User: The target is an SMI1/KNR4 family protein from Gammaproteobacteria: MAKHNKSAMYKLNYKLVLRIIRDYFLIIKLPKDYTDYLAQTEVFFGETDFEFGGYFELEPLENIEEFNKDIQTGIYAPGFIAFGSDGGGEILAFDKSGKIYLLPLIGMSLNDAILIASSWHEFEQHILNP

The starting binder is a nanobody: QVQLVETGGGLVQAGGSLRLSCVASGGTSEIDSMGWFRQAPGKERDFVAGITFSRGITYYQDSVKGRFTISRDNAKNTVYLQMNSLKPEDTAVYYCKAIVRDGRGPASYDDVWGRGTLVTVSS

This is the structural model for those sequences.
Amino acid sequence: MAKHNKSAMYKLNYKLVLRIIRDYFLIIKLPKDYTDYLAQTEVFFGETDFEFGGYFELEPLENIEEFNKDIQTGIYAPGFIAFGSDGGGEILAFDKSGKIYLLPLIGMSLNDAILIASSWHEFEQHILNP
Amino acid sequence: QVQLVETGGGLVQAGGSLRLSCVASGGTSEIDSMGWFRQAPGKERDFVAGITFSRGITYYQDSVKGRFTISRDNAKNTVYLQMNSLKPEDTAVYYCKAIVRDGRGPASYDDVWGRGTLVTVSS
Repeated sequence: MAKHNKSAMYKLNYKLVLRIIRDYFLIIKLPKDYTDYLAQTEVFFGETDFEFGGYFELEPLENIEEFNKDIQTGIYAPGFIAFGSDGGGEILAFDKSGKIYLLPLIGMSLNDAILIASSWHEFEQHILNP
Repeated sequence: QVQLVETGGGLVQAGGSLRLSCVASGGTSEIDSMGWFRQAPGKERDFVAGITFSRGITYYQDSVKGRFTISRDNAKNTVYLQMNSLKPEDTAVYYCKAIVRDGRGPASYDDVWGRGTLVTVSS
């Protein structure tokens, strides 16, 4: 019951997020492996062992539209959807293919994107003490 | 509230060097990153260089790469902009900016600006 209820609510919220993003930005979906993770997780922060790894925080699905509007991802990094941050000046963002990059909040530009992982699946495997 | 004060501007001949400083005070534990922007007469304010406080990663506008260096004093909330090989097109008012968490959640930020310092590069 609870798992099915969470899945149904997450699917509705996911569709709502896609509709809102489409209304204000070009259509960029969150990757399915990420939305599946969000449906099952109770933990929205952690650390990774990537070279540019360390502390990360994830935005709740319902906040992603406002987050991207506030930091103006659609203007300064078109084609990306920001979904989290490192708590200290960089954001985590998916590109159109689902690769994960770090982008700086100050002076955000596509030219400064640092590749972290090829997918959420890869990123998740590097999370320490999950 | 965070306050920023820039110093180090002035008049310098082309090919010369200047070092700008930006001292942050007030709620400085909430600063995520700091950087420099510049505004030349008749132009919009443009990004020059930035440094993040979590990882210390530095970012530069292409036109200043190799000539300008941003750095941070780890013990203080002070950033520096070392400007070498200056050109007349670097003439501008240079502004320090801080991105500060506003306490409303992990991804909620305010921009804080300094008053600016004038750099004039003569040919």

How does it sit on the target?

Model: Its CDR2 lies against a glycine-rich target loop, with Phe53 and Ser54 making backbone hydrogen bonds to target Gly88, and Arg55 forming salt bridges with target Asp86 and Glu90. Framework Phe37 and Phe47 join CDR3's Lys97 and Ile99 around target Ile106. Numbering is sequential along each chain, without an antibody scheme. All structures and outcomes here are computed predictions, not measurements.

User: What happens with aspartate 32 to phenylalanine and serine 33 to aspartate, in CDR1?

Model: The design ranks far worse. The original residues rest on target Gly88 and Ile106 respectively, but the variant cannot be placed reliably. A charge beside that isoleucine may be costly, though either replacement could be responsible.

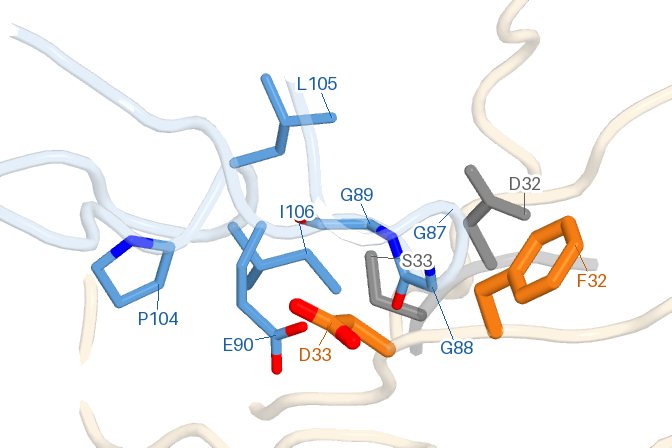
Aspartate 32 to phenylalanine and serine 33 to aspartate, with old side chains gray, new ones orange, and target residues, including Gly88 and Ile106, blue. In every panel, a dashed line is a polar contact in that particular model; the text goes by what most predictions agree on, which may be fewer bonds.

User: And alanine 107 to leucine, in CDR3?

Model: It ranks better and becomes the parent sequence. Leucine keeps alanine's contacts with target Glu59 and Phe67 and also reaches Gly84 and Ser85, probably filling spare room. Elsewhere, binder Tyr59 gains a hydrogen bond to target Glu90, while binder Arg55 loses its salt bridge there.

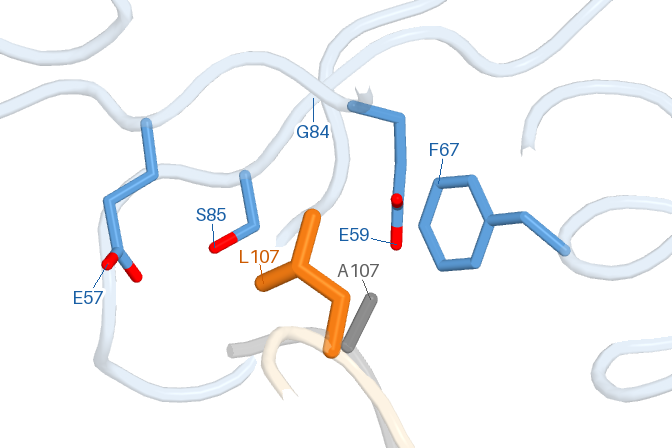
Alanine 107 to leucine, with target Glu59, Phe67, Gly84 and Ser85.

User: What about arginine 55 to glycine, in CDR2?

Model: This ranks far worse than the parent sequence. Arginine's hydrogen bond to the backbone of target Phe52 is removed, and no dependable pose emerges. Glycine may also loosen the binder loop.

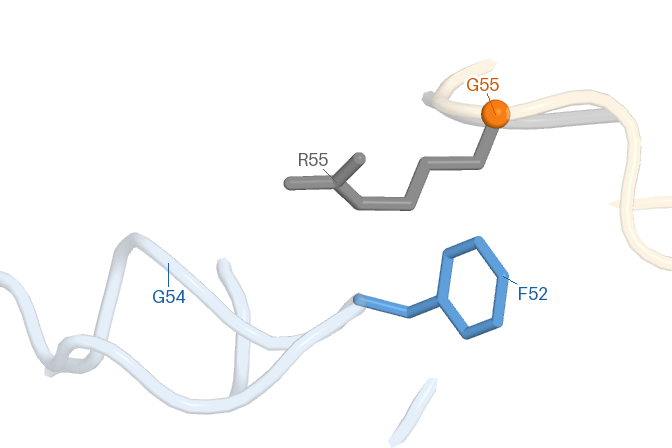
Arginine 55 to glycine, laid onto the earlier pose, with target Phe52 and Gly54.

User: How does isoleucine 57 to arginine fare, in the same loop?

Model: The design ranks better, so Arg57 joins Leu107 in the parent sequence. Isoleucine only grazes target Glu90, whereas arginine forms a salt bridge with it and lies against target Ile114. A long side chain with a positive tip seems to suit this partly nonpolar, partly acidic patch.

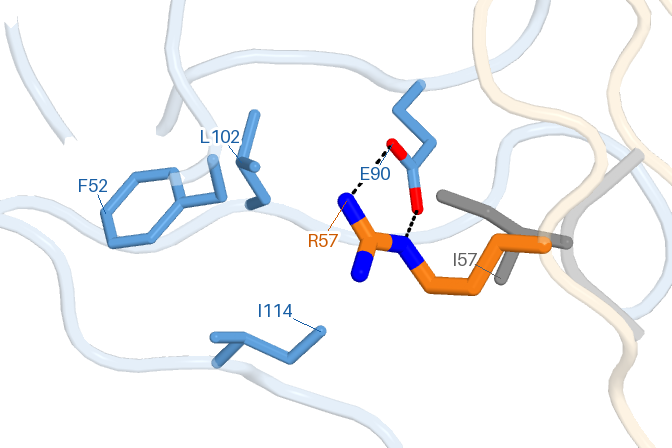
Isoleucine 57 to arginine, with target Glu90 and Ile114.

User: With Arg57 present, what does arginine 55 to glycine do?

Model: It ranks worse. Here Arg55 only brushes target Phe52, Gly53 and Gly54, and glycine makes no lasting contact. Binder Ser54 also loses its hydrogen bond to target Asp86 and its backbone pairing with target Gly88, suggesting that position 55 helps hold CDR2 in shape.

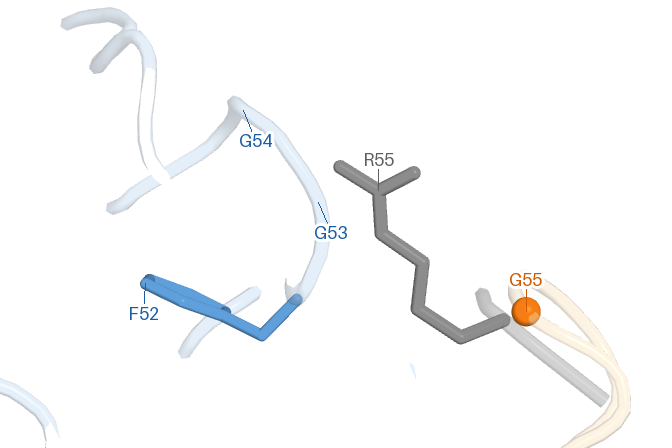
Arginine 55 to glycine, with target Phe52, Gly53 and Gly54.

User: And next door, serine 54 to glutamate?

Model: The ranking is about level, and the parent sequence stays. Glutamate still touches target Gly88 but gives up serine's hydrogen bonds to it and to Asp86. Binder Arg55 gains a salt bridge with target Asp86, which may compensate.

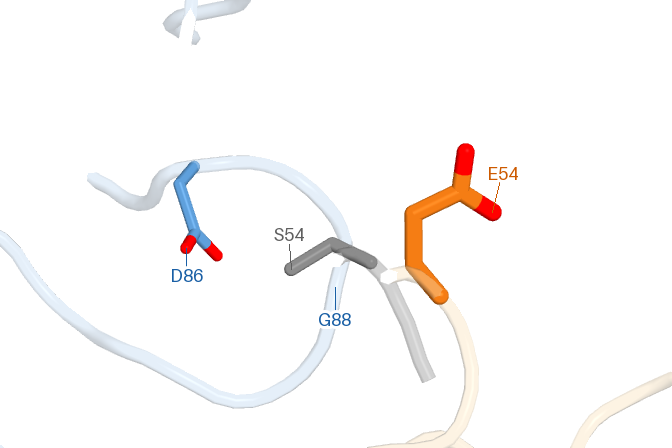
Serine 54 to glutamate, with target Asp86 and Gly88.

User: What about leucine 107 to glutamate with tyrosine 109 to valine, in CDR3?

Model: Together they rank far worse. Glu107 hydrogen-bonds to target Ser85 but brings negative charge close to target Glu57 and Glu59. Val109 loses tyrosine's hydrogen bond to target Ser85 and its contact with Leu105. Repulsion and lost packing are both plausible causes, and this design cannot separate them.

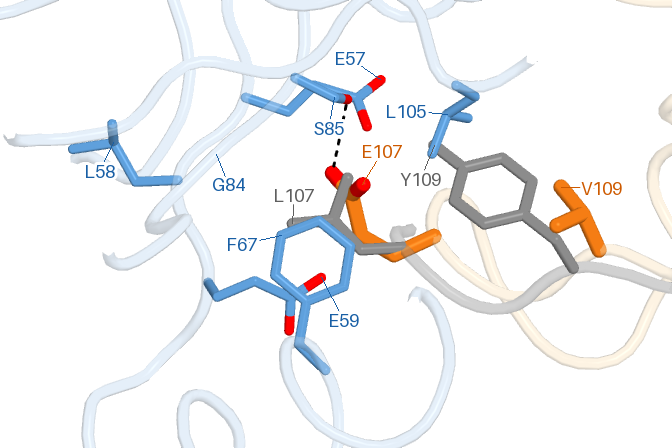
Leucine 107 to glutamate and tyrosine 109 to valine, with target Glu57, Glu59, Ser85 and Leu105.

User: And aspartate 32 to glycine with glycine 35 to tyrosine, in CDR1?

Model: That design also ranks far worse. Gly32 keeps only a trace of aspartate's contact with target Gly88, while Tyr35 presses on target Ile106, which glycine hardly reaches. The pose shifts, and binder Ser54 loses its hydrogen bonds to target Gly88. The ring may crowd the interface, but neither replacement is tested alone.

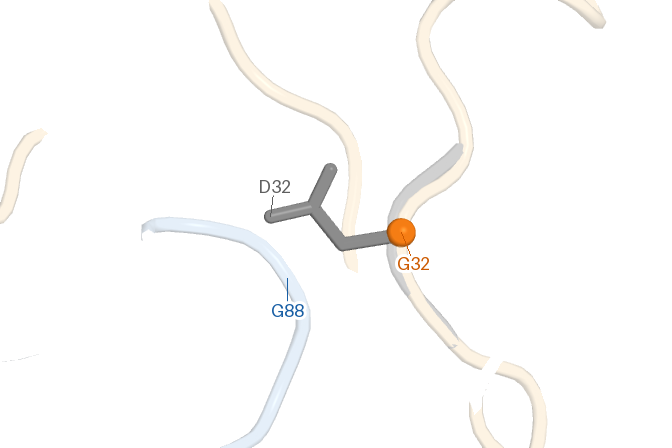
Aspartate 32 to glycine, with the old binder laid onto the new pose beside target Gly88.

User: What does phenylalanine 53 to tryptophan do in CDR2?

Model: It ranks about the same and is not kept. Phenylalanine's backbone bond to target Gly88 gives way to a glancing contact, and binder Ser54 loses its bond to target Asp86. The contacts do not explain why this costs so little.

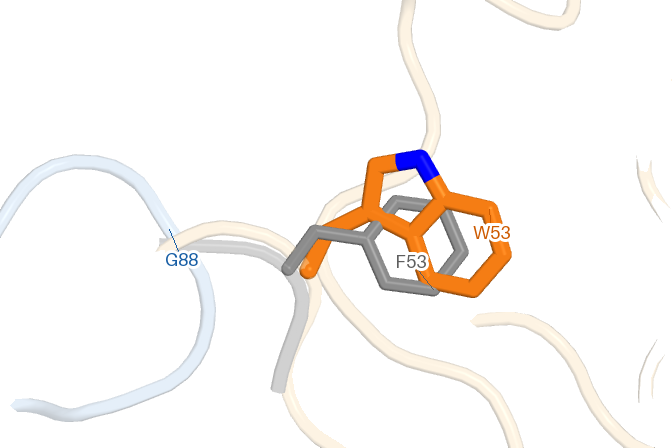
Phenylalanine 53 to tryptophan, with target Gly88.

User: How about glycine 50 to proline in CDR2, with isoleucine 99 to arginine in CDR3?

Model: The pair ranks far worse. In the parent sequence, Gly50 skims target Ile106 and Ile99 nestles against target Leu105 and Ile106; the variant's placement is uncertain. Arginine may put charge into a nonpolar patch, proline may distort the backbone, or both.

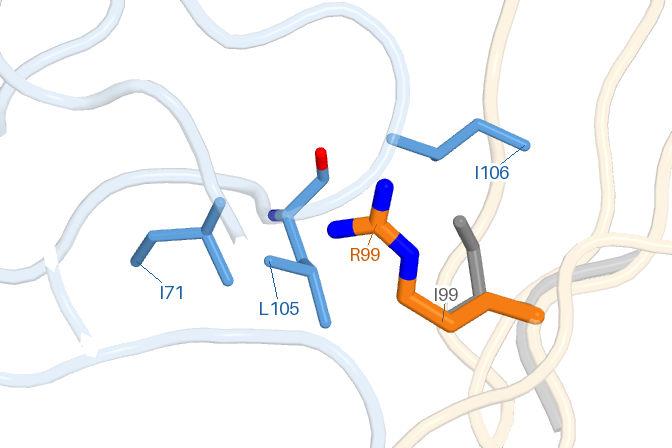
Isoleucine 99 to arginine, laid onto the earlier pose, with target Leu105 and Ile106.

User: And aspartate 32 to valine in CDR1, with serine 108 to lysine in CDR3?

Model: This design ranks better, and both replacements enter the parent sequence. Valine extends aspartate's contact with target Gly88 to Gly89. Lysine forms a salt bridge with target Glu66, where serine has no consistent partner. Against target Ile106, binder Phe47 gains packing and Ser33 loses it. The closer fit, the charge pair, or both could account for the gain.

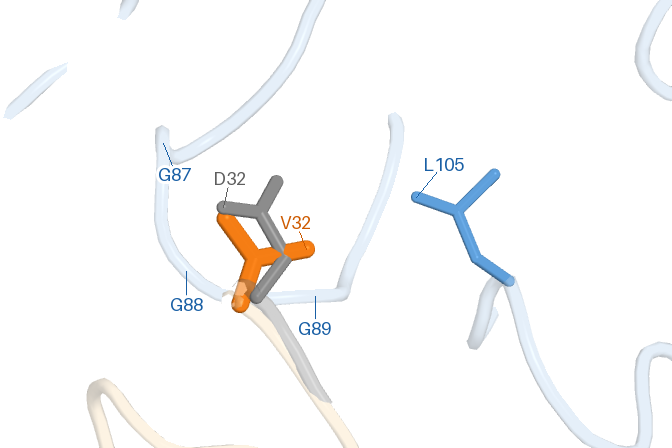
Aspartate 32 to valine, with target Gly88 and Gly89.

User: What about arginine 55 to lysine, in CDR2?

Model: The ranking hardly moves, so arginine stays. Lysine loses the hydrogen bond to target Phe52's backbone and just brushes Gly53. That bond therefore looks dispensable, and glycine's poor showing may reflect flexibility or the loss of a long, positive side chain.

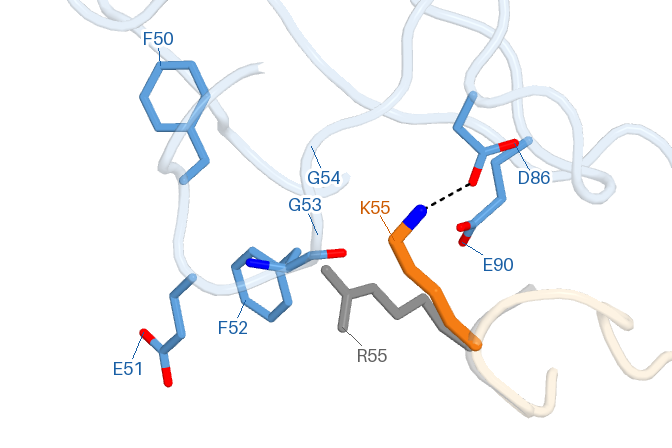
Arginine 55 to lysine, with target Phe52, Gly53, Asp86 and Glu90.

User: And proline 106 to threonine, in CDR3?

Model: It ranks about level with the parent sequence, which is retained. Proline lightly touches target Glu57, and threonine is similarly peripheral at target Glu59 and Asn63. Binder Leu107 picks up contact with target Glu57, without evident benefit.

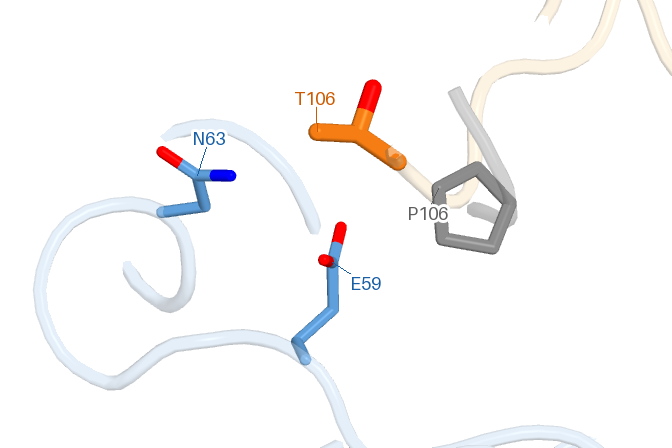
Proline 106 to threonine, with the old binder laid onto the new pose beside target Glu59 and Asn63.

User: How does serine 33 to alanine fare, in CDR1?

Model: Its rank is essentially unchanged, and serine remains. Serine grazes target Gly89 and Ile106, while alanine sits more snugly on Ile106, apparently too small a difference to matter.

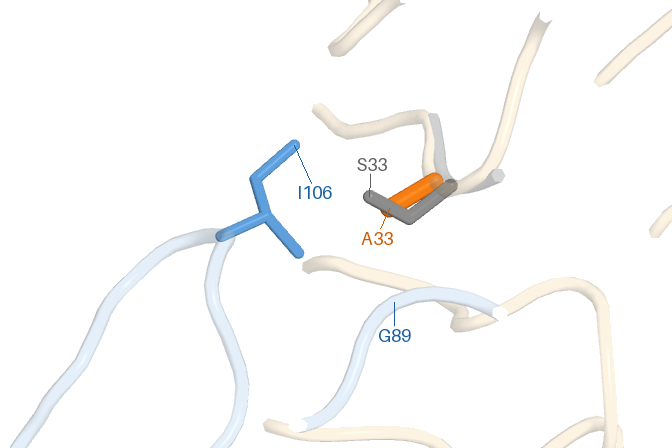
Serine 33 to alanine, with target Gly89 and Ile106.

User: And phenylalanine 53 to tyrosine, in CDR2?

Model: This ranks about the same and is not carried forward. Both residues bond to target Gly88 through the backbone, which has no need of the added hydroxyl.

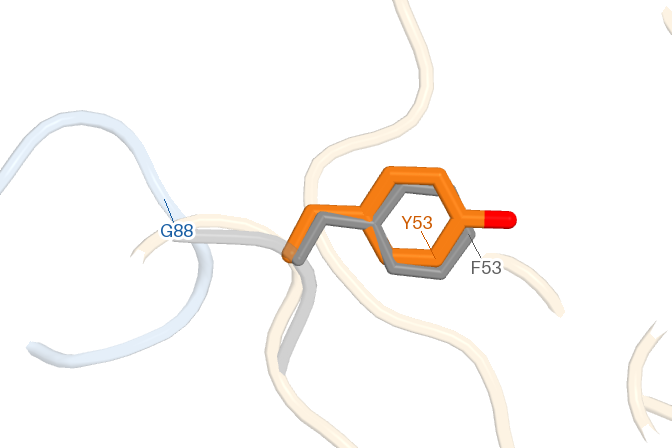
Phenylalanine 53 to tyrosine, with target Gly88.

User: Which design is best overall?

Model: The one combining alanine 107 to leucine, isoleucine 57 to arginine, aspartate 32 to valine and serine 108 to lysine. It ranks far better than the start, and its interface is confidently predicted.

Its sequence is: QVQLVETGGGLVQAGGSLRLSCVASGGTSEIVSMGWFRQAPGKERDFVAGITFSRGRTYYQDSVKGRFTISRDNAKNTVYLQMNSLKPEDTAVYYCKAIVRDGRGPLKYDDVWGRGTLVTVSS

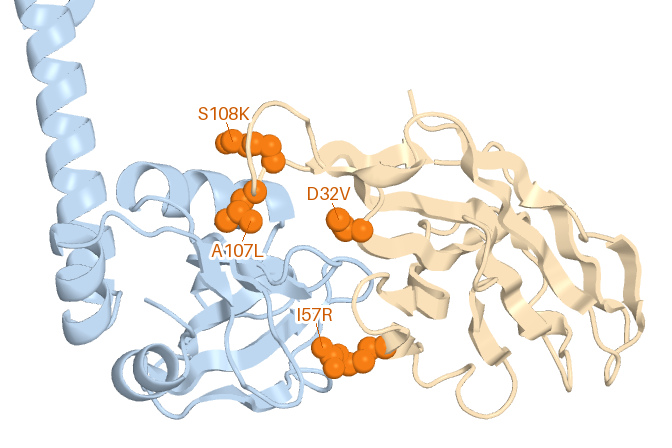
The final complex, with the target pale blue, the binder pale orange, and side chains that differ from the start as orange spheres.

User: What does this target want from a binder?

Model: The predictions favor nonpolar packing around target Leu105 and Ile106, supplied by binder Phe37, Phe47, Ile99 and Tyr109, plus a leucine at binder 107 reaching target Phe67, Gly84 and Ser85. They favor arginine at binder 57, which meets target Glu90 alongside binder Tyr59, and a CDR2 lying close to target Gly88. Binder Val32 against the glycine-rich loop and Lys108 facing target Glu66 are supported only as a pair.

On the binder, position 55 accepts arginine or lysine, 53 accepts different aromatic rings, and Ala33, Glu54 and Thr106 are each tolerated. The predictions argue against glycine at 55. With less certainty, since these come from paired replacements, they also disfavor negative charge at 107, charge at 33 or 99 beside the nonpolar patch, bulky rings at 32 or 35, glycine at 32, proline at 50, and trading Tyr109 for a short side chain.